The target is a SiaC family regulatory phosphoprotein domain-containing protein from Bacteroidales.

Target sequence: MDKLFWEGTETTPQVLLDPESQKYEIKGRSFPEDPVEFYQPIFEWIDNNLPEIDHKIIMDMYIEYFNSSSNRMILLIMKKLEEHLMHGKDIHIKWNYDDEEVLGDGQMYSSLIKIPFELNEVSV

Starting minibinder: SQAEIERKAFELVAGIKARLVMLRPGVKQNPQFEKEYQQAKKDYVKAKGLFYRGEVSLEEGLENLRETMRKVLDVKAKVGKQELLNWQKNNN

Predicted structure:
Amino acid sequence: MDKLFWEGTETTPQVLLDPESQKYEIKGRSFPEDPVEFYQPIFEWIDNNLPEIDHKIIMDMYIEYFNSSSNRMILLIMKKLEEHLMHGKDIHIKWNYDDEEVLGDGQMYSSLIKIPFELNEVSV
Amino acid sequence: SQAEIERKAFELVAGIKARLVMLRPGVKQNPQFEKEYQQAKKDYVKAKGLFYRGEVSLEEGLENLRETMRKVLDVKAKVGKQELLNWQKNNN
């Protein structure tokens, strides 16, 4: 089982997908110049690694801001997780928010997928 | 304090403007939201003007801007969801 890690930038979120520590995090701002290129390794990681994982997966997310193209990519991540959920994996999404805007974004995604969402208020 | 209210109001003015600019392409592609978008923009111009000219109390000015932001965020949520639904339809 592989670890995937990048530090965040002003335009791309931090990504940590680590089965050893059981931490699955995507946090920051998302408006990369090439969203398919940025998100493709995450899609591949999910398909290559989730079949080997037997513990509960909590995808821990905080997206402070994202553009329209990232909107699509974030939904695709959630759709890939949903595919694995439907094949028996134990997957939840923890959506962190610190204002009404980020809360509303989470509610929007929750209305479009079947993965259980926890909407988690965080402090600044 | 009055300084804290003013700081929050200035942040809302900038935040509302940024979101109205960001939303324009999505609203153009989803014209069912045009009326709601234009109303939010009108509310913004009015709330900003009243606040900057001192024609309402600081507390009323801040509340007007908060309500305007809520309307803008409602448009943002509706447009964002519709963009995802449109994209899913075209890829299914």
């Amino acid at each position: 089982m592989d670890k995937l890690f990048w530090e965040g930038t002003e335009t791309t979120p931090q990504v940590l997908l680590d089965p050893e520590s059981q931490k699955y995090e995507i946090k920051g701002r998302s408006f990369p110049e090439d969203p398919v290129e940025f998100y493709q390794p995450i899609f591949e990681w999910i398909d290559n690694n989730l079949p080997e994982i037997d513990h509960k997966i909590i995808m821990d997310m905080y997206i402070e801001y994202f553009n329209s193209s990232s909107n699509r990519m974030i939904l695709l991540i959630m759709k890939k997780l949903e595919e694995h959920l439907m094949h028996g994996k134990d997957i939840h999404i923890k959506w962190n928010y610190d204002d009404e805007e980020v809360l509303g974004d989470g509610q929007m995604y929750s209305s479009l997928i079947k993965i259980p969402f926890e909407l988690n208020e965080v402090s600044v | 304090s009055q300084a804290e209210i003013e700081r929050k109001a200035f942040e809302l003015v900038a935040g509302i403007k940024a979101r109205l600019v960001m939303l324009r392409p999505g609203v153009k592609q989803n014209p069912q939201f045009e009326k709601e978008y234009q109303q939010a923009k009108k509310d913004y111009v009015k709330a900003k003007g009243l606040f900057y000219r001192g024609e309402v109390s600081l507390e009323e000015g801040l509340e007007n801007l908060r309500e305007t932001m809520r309307k803008v965020l409602d448009v943002k949520a509706k447009v964002g969801k519709q963009e995802l639904l449109n994209w899913q339809k075209n890829n299914n």

All the structures and binding effects described here are predicted by computation, and none has been measured.

What happens when the starting binder receives R19N in helix 1 and K81Y in helix 3? Predicted binding is reduced. Neither the start nor this mutant can be placed reliably on the target, so no contact explains the difference. The start remains the working design, the best so far and the basis for the next mutant.

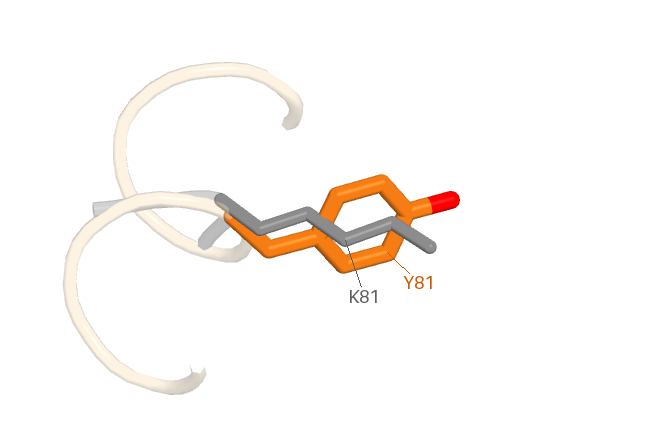
K81Y is shown with the old binder laid onto the new pose, the old side chain gray and the new one orange, and no target residue (blue in close-ups) near enough to draw. Throughout, dashed lines are the polar contacts of just the one model drawn; the text follows the consensus of the predictions, so the two can differ.

How does the binder fare with E83N, in helix 3? This mutant is inferior by the score. The replacement removes a negative charge, but the binder's placement is uncertain both before and after, leaving no structural explanation. It is dropped.

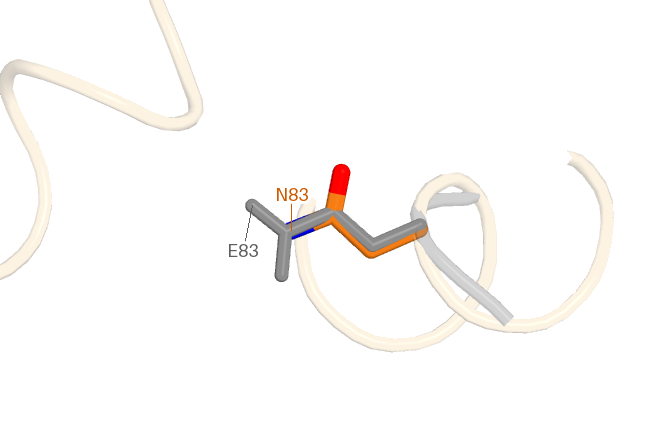
E83N is shown with the old binder laid onto the new pose and no target residue in drawing range.

What does A77H do in helix 3? It is computed to be highly favorable, and the mutant becomes the working design. The binder now has a well-defined pose. Its H77 rests against the target's E101, G104 and D105, hydrogen bonding to the backbone of E101 and D105 and making a further hydrogen bond to D105. Histidine offers a flat ring and polar nitrogens, both absent from alanine, which probably lets it anchor the binder on this acidic stretch of helix.

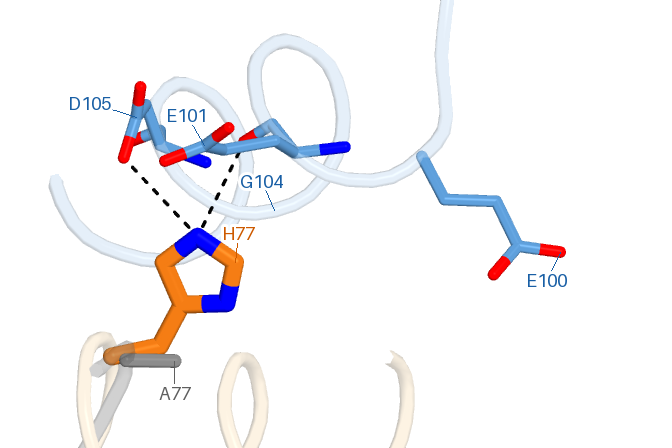
A77H appears with target residues E100, E101, G104 and D105.

What is the effect of R19Q, in helix 1? Predicted binding is greatly reduced. The binder's R19 forms a salt bridge with the target's E101, whereas glutamine makes only a hydrogen bond to it. The size of the loss suggests that the positive charge matters and that a neutral polar group cannot stand in for it. R19 stays.

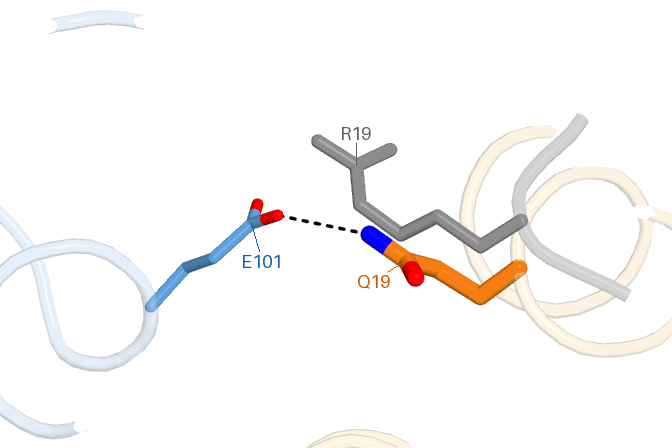
R19Q appears with target residue E101.

How do W87F and Q88L act together, near the end of helix 3? The pair is predicted to be helpful, and both are carried forward. The binder's W87 lies against the target's R72, L75 and L76, and the smaller phenylalanine keeps R72 and L76. At binder position 88, leucine touches the target's L75 as glutamine did, but is a greasier partner for it. A better hydrophobic fit is plausible, although the gain cannot be assigned to either replacement alone.

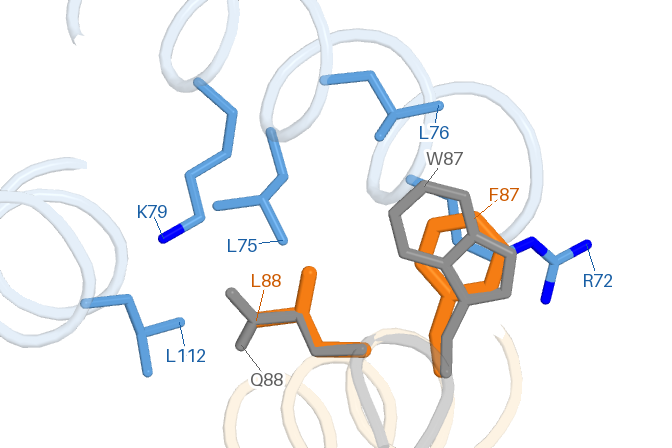
W87F and Q88L appear with target residues R72, L75, L76, K79 and L112.

What follows from L84H, in helix 3? It is computed to be highly unfavorable. The binder's L84 nestles among the target's N71, R72, L75, M108, Y109 and L112, and with histidine there the model can no longer place the binder reliably. A flat, polar ring probably matches this largely hydrophobic pocket poorly in both shape and chemistry. Leucine is retained.

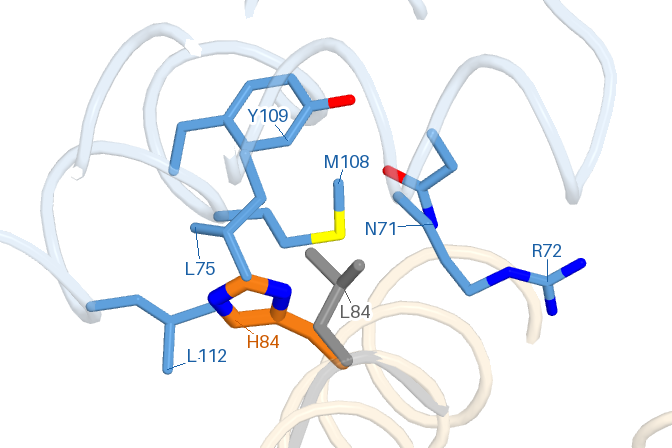
L84H is laid onto the earlier design's pose, with target residues N71, R72, L75, M108, Y109 and L112.

How does R19D compare, back in helix 1? It is predicted to be very harmful and is discarded. The salt bridge from the binder's R19 to the target's E101 gives way to two negative charges close together, which should repel. Like the glutamine mutant, this points to a need for positive charge here.

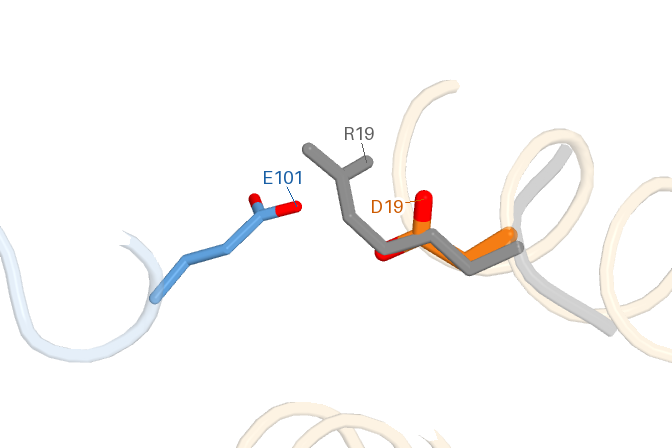
R19D appears with target residue E101.

What comes of V45L, in helix 2? Predicted binding is essentially unchanged. Neither valine nor leucine makes lasting contact with the target, so a slightly larger hydrophobic side chain seems to have nothing to add to the interface. The working design keeps V45.

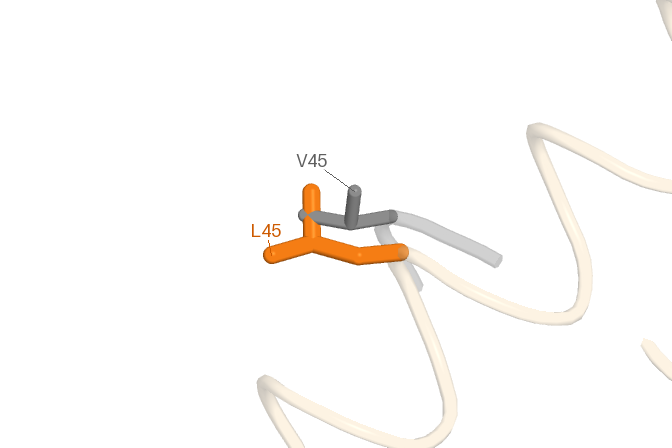
V45L is shown with no target residue near enough to draw.

What happens with E6K in helix 1 and G80Q in helix 3? The mutant is superior by the score and becomes the working design. The binder's G80 only grazes the target's N71 and M108, while glutamine has a side chain to lay against M108. Binder position 6 stays clear of the target in both forms. The added packing is the more visible explanation, but the charge reversal comes with it and may also contribute.

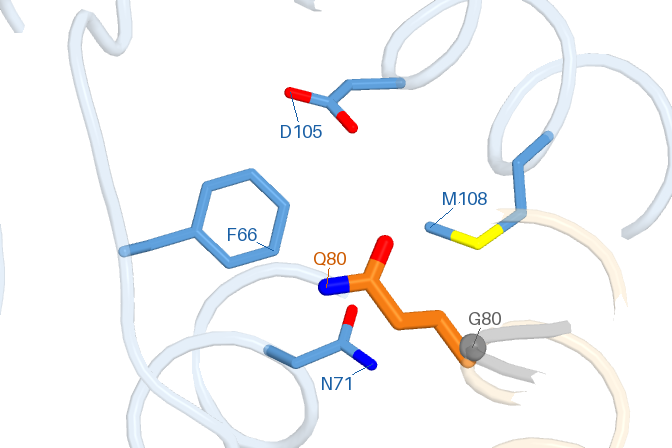
G80Q appears with target residues F66, N71, D105 and M108.

How do H77Y and K81I fare together in helix 3? Predicted binding is sharply reduced, and neither is kept. Tyrosine still meets the target's G104 and D105 and bonds to the E101 backbone, but lacks histidine's hydrogen bonds to D105. The binder's K81 touches the target's M108 and L112 and hydrogen bonds to S111, whereas isoleucine keeps only M108. Packing is also lost between binder K76 and target E101, and between binder L84 and target Y109. The damage is spread too widely to pin on one replacement.

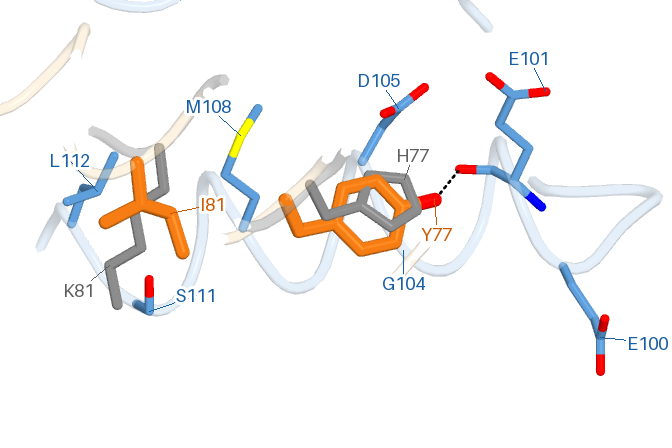
H77Y and K81I appear with target residues including E101, G104, D105, M108, S111 and L112.

And what if H77Y is paired with Q80N, also in helix 3? This combination is predicted to be harmless, though no better, so the working design stands. The binder's Y77 gives up the histidine's hydrogen bonds and leans on the target's M108 instead. Binder N80 keeps its own M108 contact and gains a backbone hydrogen bond to the target's N71. These new contacts may offset the lost ones, which suggests that histidine is not indispensable in every setting.

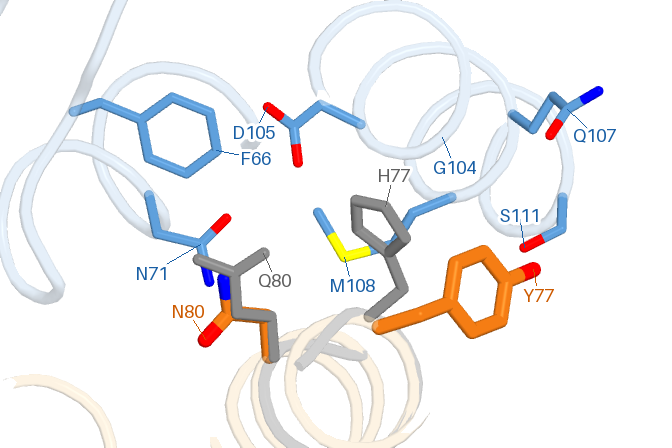
H77Y and Q80N appear with target residues including F66, N71, G104, D105 and M108.

What does F10K do in helix 1? It is computed to be about neutral and is not adopted. Binder position 10 has no consistent contact with the target as either an aromatic or a charged residue. Elsewhere the binder's R70 gains packing against the target's E100, with no evident benefit.

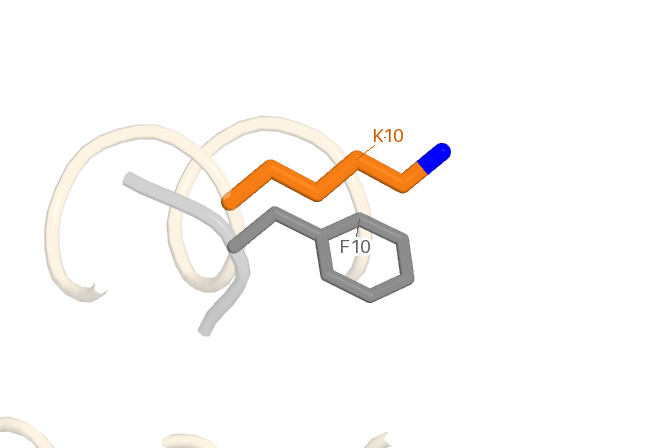
F10K is shown with no target residue in drawing range.

What is the result of K81I with E83D, both in helix 3? The pair is computed to be unfavorable and is set aside. Isoleucine again keeps the target's M108 while losing L112 and the hydrogen bond to S111, probably because it lacks lysine's reach and polar tip. The binder's E83 hydrogen bonds to the target's S68, and the shorter aspartate trades that for a salt bridge with R72. Either replacement could be responsible, and the new salt bridge does not rescue the mutant.

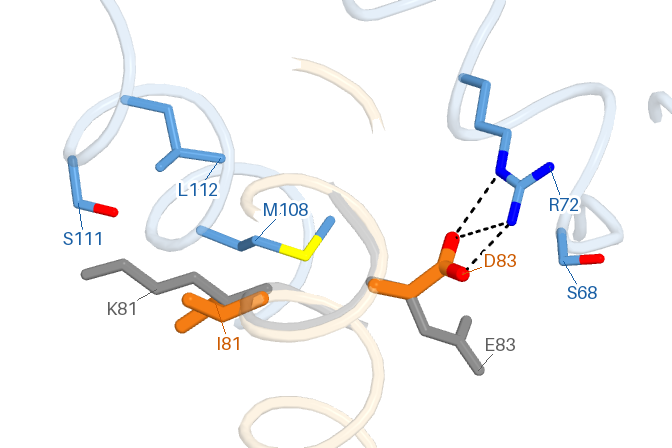
K81I and E83D appear with target residues S68, R72, M108, S111 and L112.

How does the binder respond to L73K and H77N in helix 3? The mutant is far inferior by the score, and both are dropped. Lysine preserves leucine's contact with the target's E101 and adds a salt bridge to it. Asparagine, however, only brushes the target's G104, D105 and M108, with none of histidine's hydrogen bonds. The binder also loses R70's salt bridge to target E100, Q80's packing with M108 and K81's with L112, although Q80 gains a backbone hydrogen bond to target N71. A loosened anchor at 77 is a likely cause, but the two replacements are not separated.

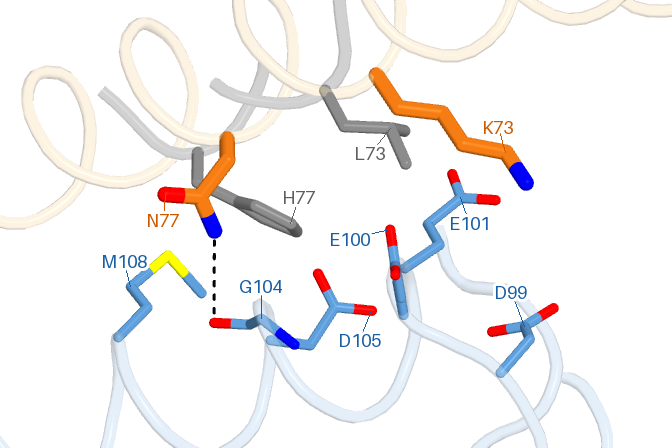
L73K and H77N appear with target residues including E100, E101, G104, D105 and M108.

What do L85I and L88E bring, late in helix 3? Predicted binding is about the same, and the working design keeps both leucines. The binder's L85 sits against the target's L112, which isoleucine scarcely reaches. Glutamate at 88 maintains the contact with target L75 and adds a salt bridge to K79. Binder R70 also gains packing with target E100, and binder Q80 a backbone hydrogen bond to N71. These gains may balance the looser fit at 85.

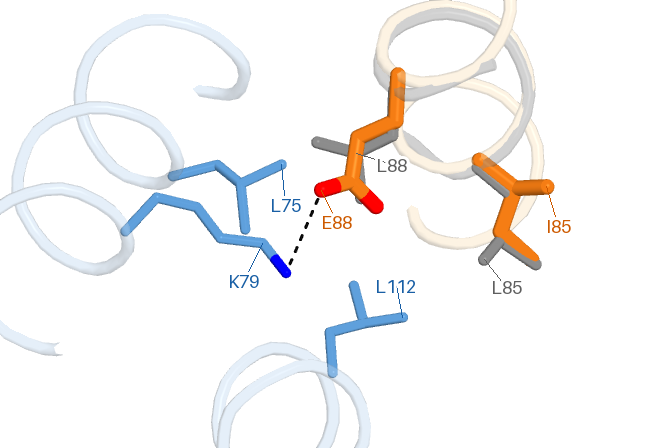
L85I and L88E appear with target residues L75, K79 and L112.

What is the effect of Q80Y, in helix 3? Predicted binding is improved, and tyrosine enters the working design. Where the binder's glutamine rests only on the target's M108, tyrosine also covers F66, N67, S68 and N71. It hydrogen bonds to the backbone of F66 and S68, and there is a backbone hydrogen bond to N71 as well. A large ring tipped with a hydroxyl seems well suited to spanning the gap between M108 and the target's loop around F66.

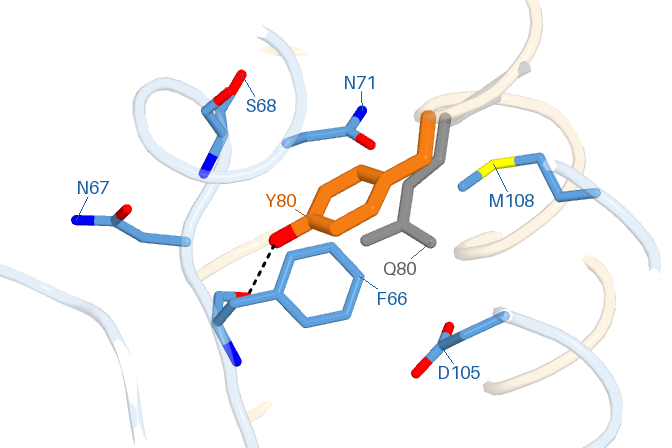
Q80Y appears with target residues F66, N67, S68, N71, D105 and M108.

How do Y80K and E83D perform together in helix 3? They are predicted to be harmful and are not kept. Lysine retains the target's M108 and forms a salt bridge with D105, but gives up tyrosine's contacts with F66, N67, S68 and N71. Aspartate again swaps the hydrogen bond to target S68 for a salt bridge to R72. Binder M22 loses target Y65 and binder K76 loses its salt bridge to D105, while binder L73 gains contact with target E100. Taken together, the new charge pairs appear not to repay the lost hold on the loop.

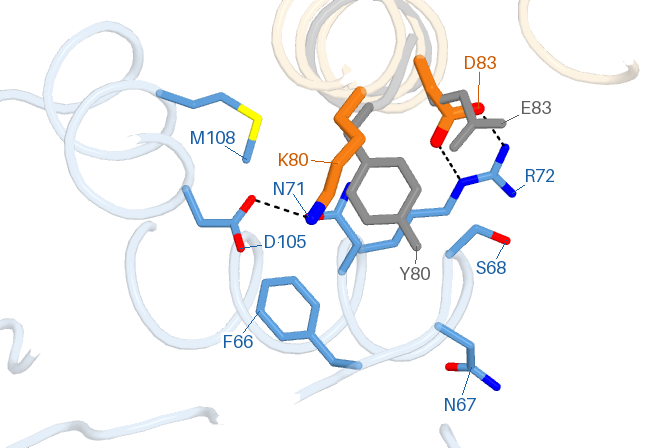
Y80K and E83D appear with target residues including F66, S68, N71, R72, D105 and M108.

What happens with L84F, in helix 3? It is computed to be strongly unfavorable, so leucine stays. Of leucine's partners on the target, phenylalanine keeps only L75, leaving N71, R72, M108, Y109 and L112 for L76 and K79. Binder H77 also loses its packing with target E101, and binder L88 with L75. The ring is probably too bulky for the pocket. Since histidine also fares badly, shape seems to matter here as well as hydrophobicity.

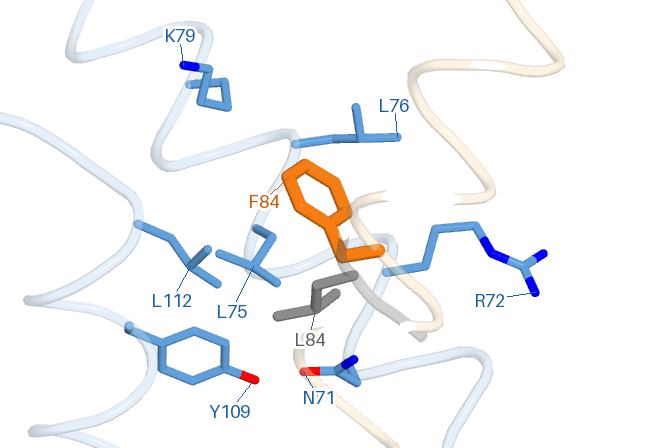
L84F appears with target residues including N71, R72, L75, L76, K79 and L112.

What comes of E83F with L88K, both in helix 3? Predicted binding is greatly reduced, and the pair is rejected. In the working design, binder E83 hydrogen bonds to the target's S68 and binder L88 lies against L75, but the mutant has no dependable pose. Phenylalanine cannot make that hydrogen bond, and lysine might be repelled by the target's K79. Without a pose or separate mutants, both explanations remain tentative.

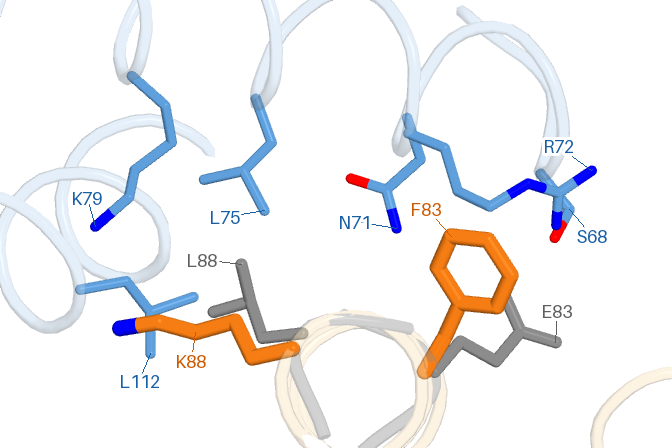
E83F and L88K are laid onto the earlier design's pose, with target residues including S68, R72, L75 and K79.

The best design overall is the working design reached with Q80Y. Relative to the start it carries E6K, A77H, G80Y, W87F and Q88L, is far superior by the score, and has a confidently predicted interface.

Final minibinder: SQAEIKRKAFELVAGIKARLVMLRPGVKQNPQFEKEYQQAKKDYVKAKGLFYRGEVSLEEGLENLRETMRKVLDVKHKVYKQELLNFLKNNN

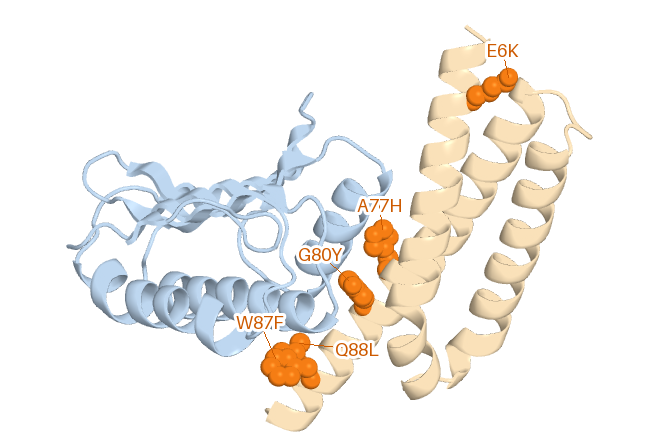
The whole final complex is shown with the target pale blue, the binder pale orange and the side chains that differ from the start as orange spheres.

The predictions favor a binder that engages this target mainly through helix 3, with support from helix 1. Facing the target's acidic E100, E101 and D105, they favor positive charge, supplied by binder R19, R70 and K76, with L73 packed alongside. Neutral or acidic replacements at 19 are best avoided. Histidine at 77 provides a hydrogen-bonding anchor in the same region, and tyrosine is tolerated there only in combination with N80.

At binder position 80, the predictions favor a large aromatic side chain that can hydrogen bond, reaching from the target's M108 to the loop at F66, while binder M22 touches target Y65. Long side chains with polar ends, K81 and E83, reach the target's S111 and S68. Every mutant that replaces either is computed to be worse, though these replacements are not isolated in a well-placed binder.

For the largely hydrophobic surface around the target's L75, M108 and L112, the predictions favor leucine at binder position 84, where both rings tried are very costly, flanked by L85, F87 and L88. Replacements away from the interface, at 10 and 45, make little predicted difference, and no mutant that adds a salt bridge while giving up packing or hydrogen bonds is computed to come out ahead.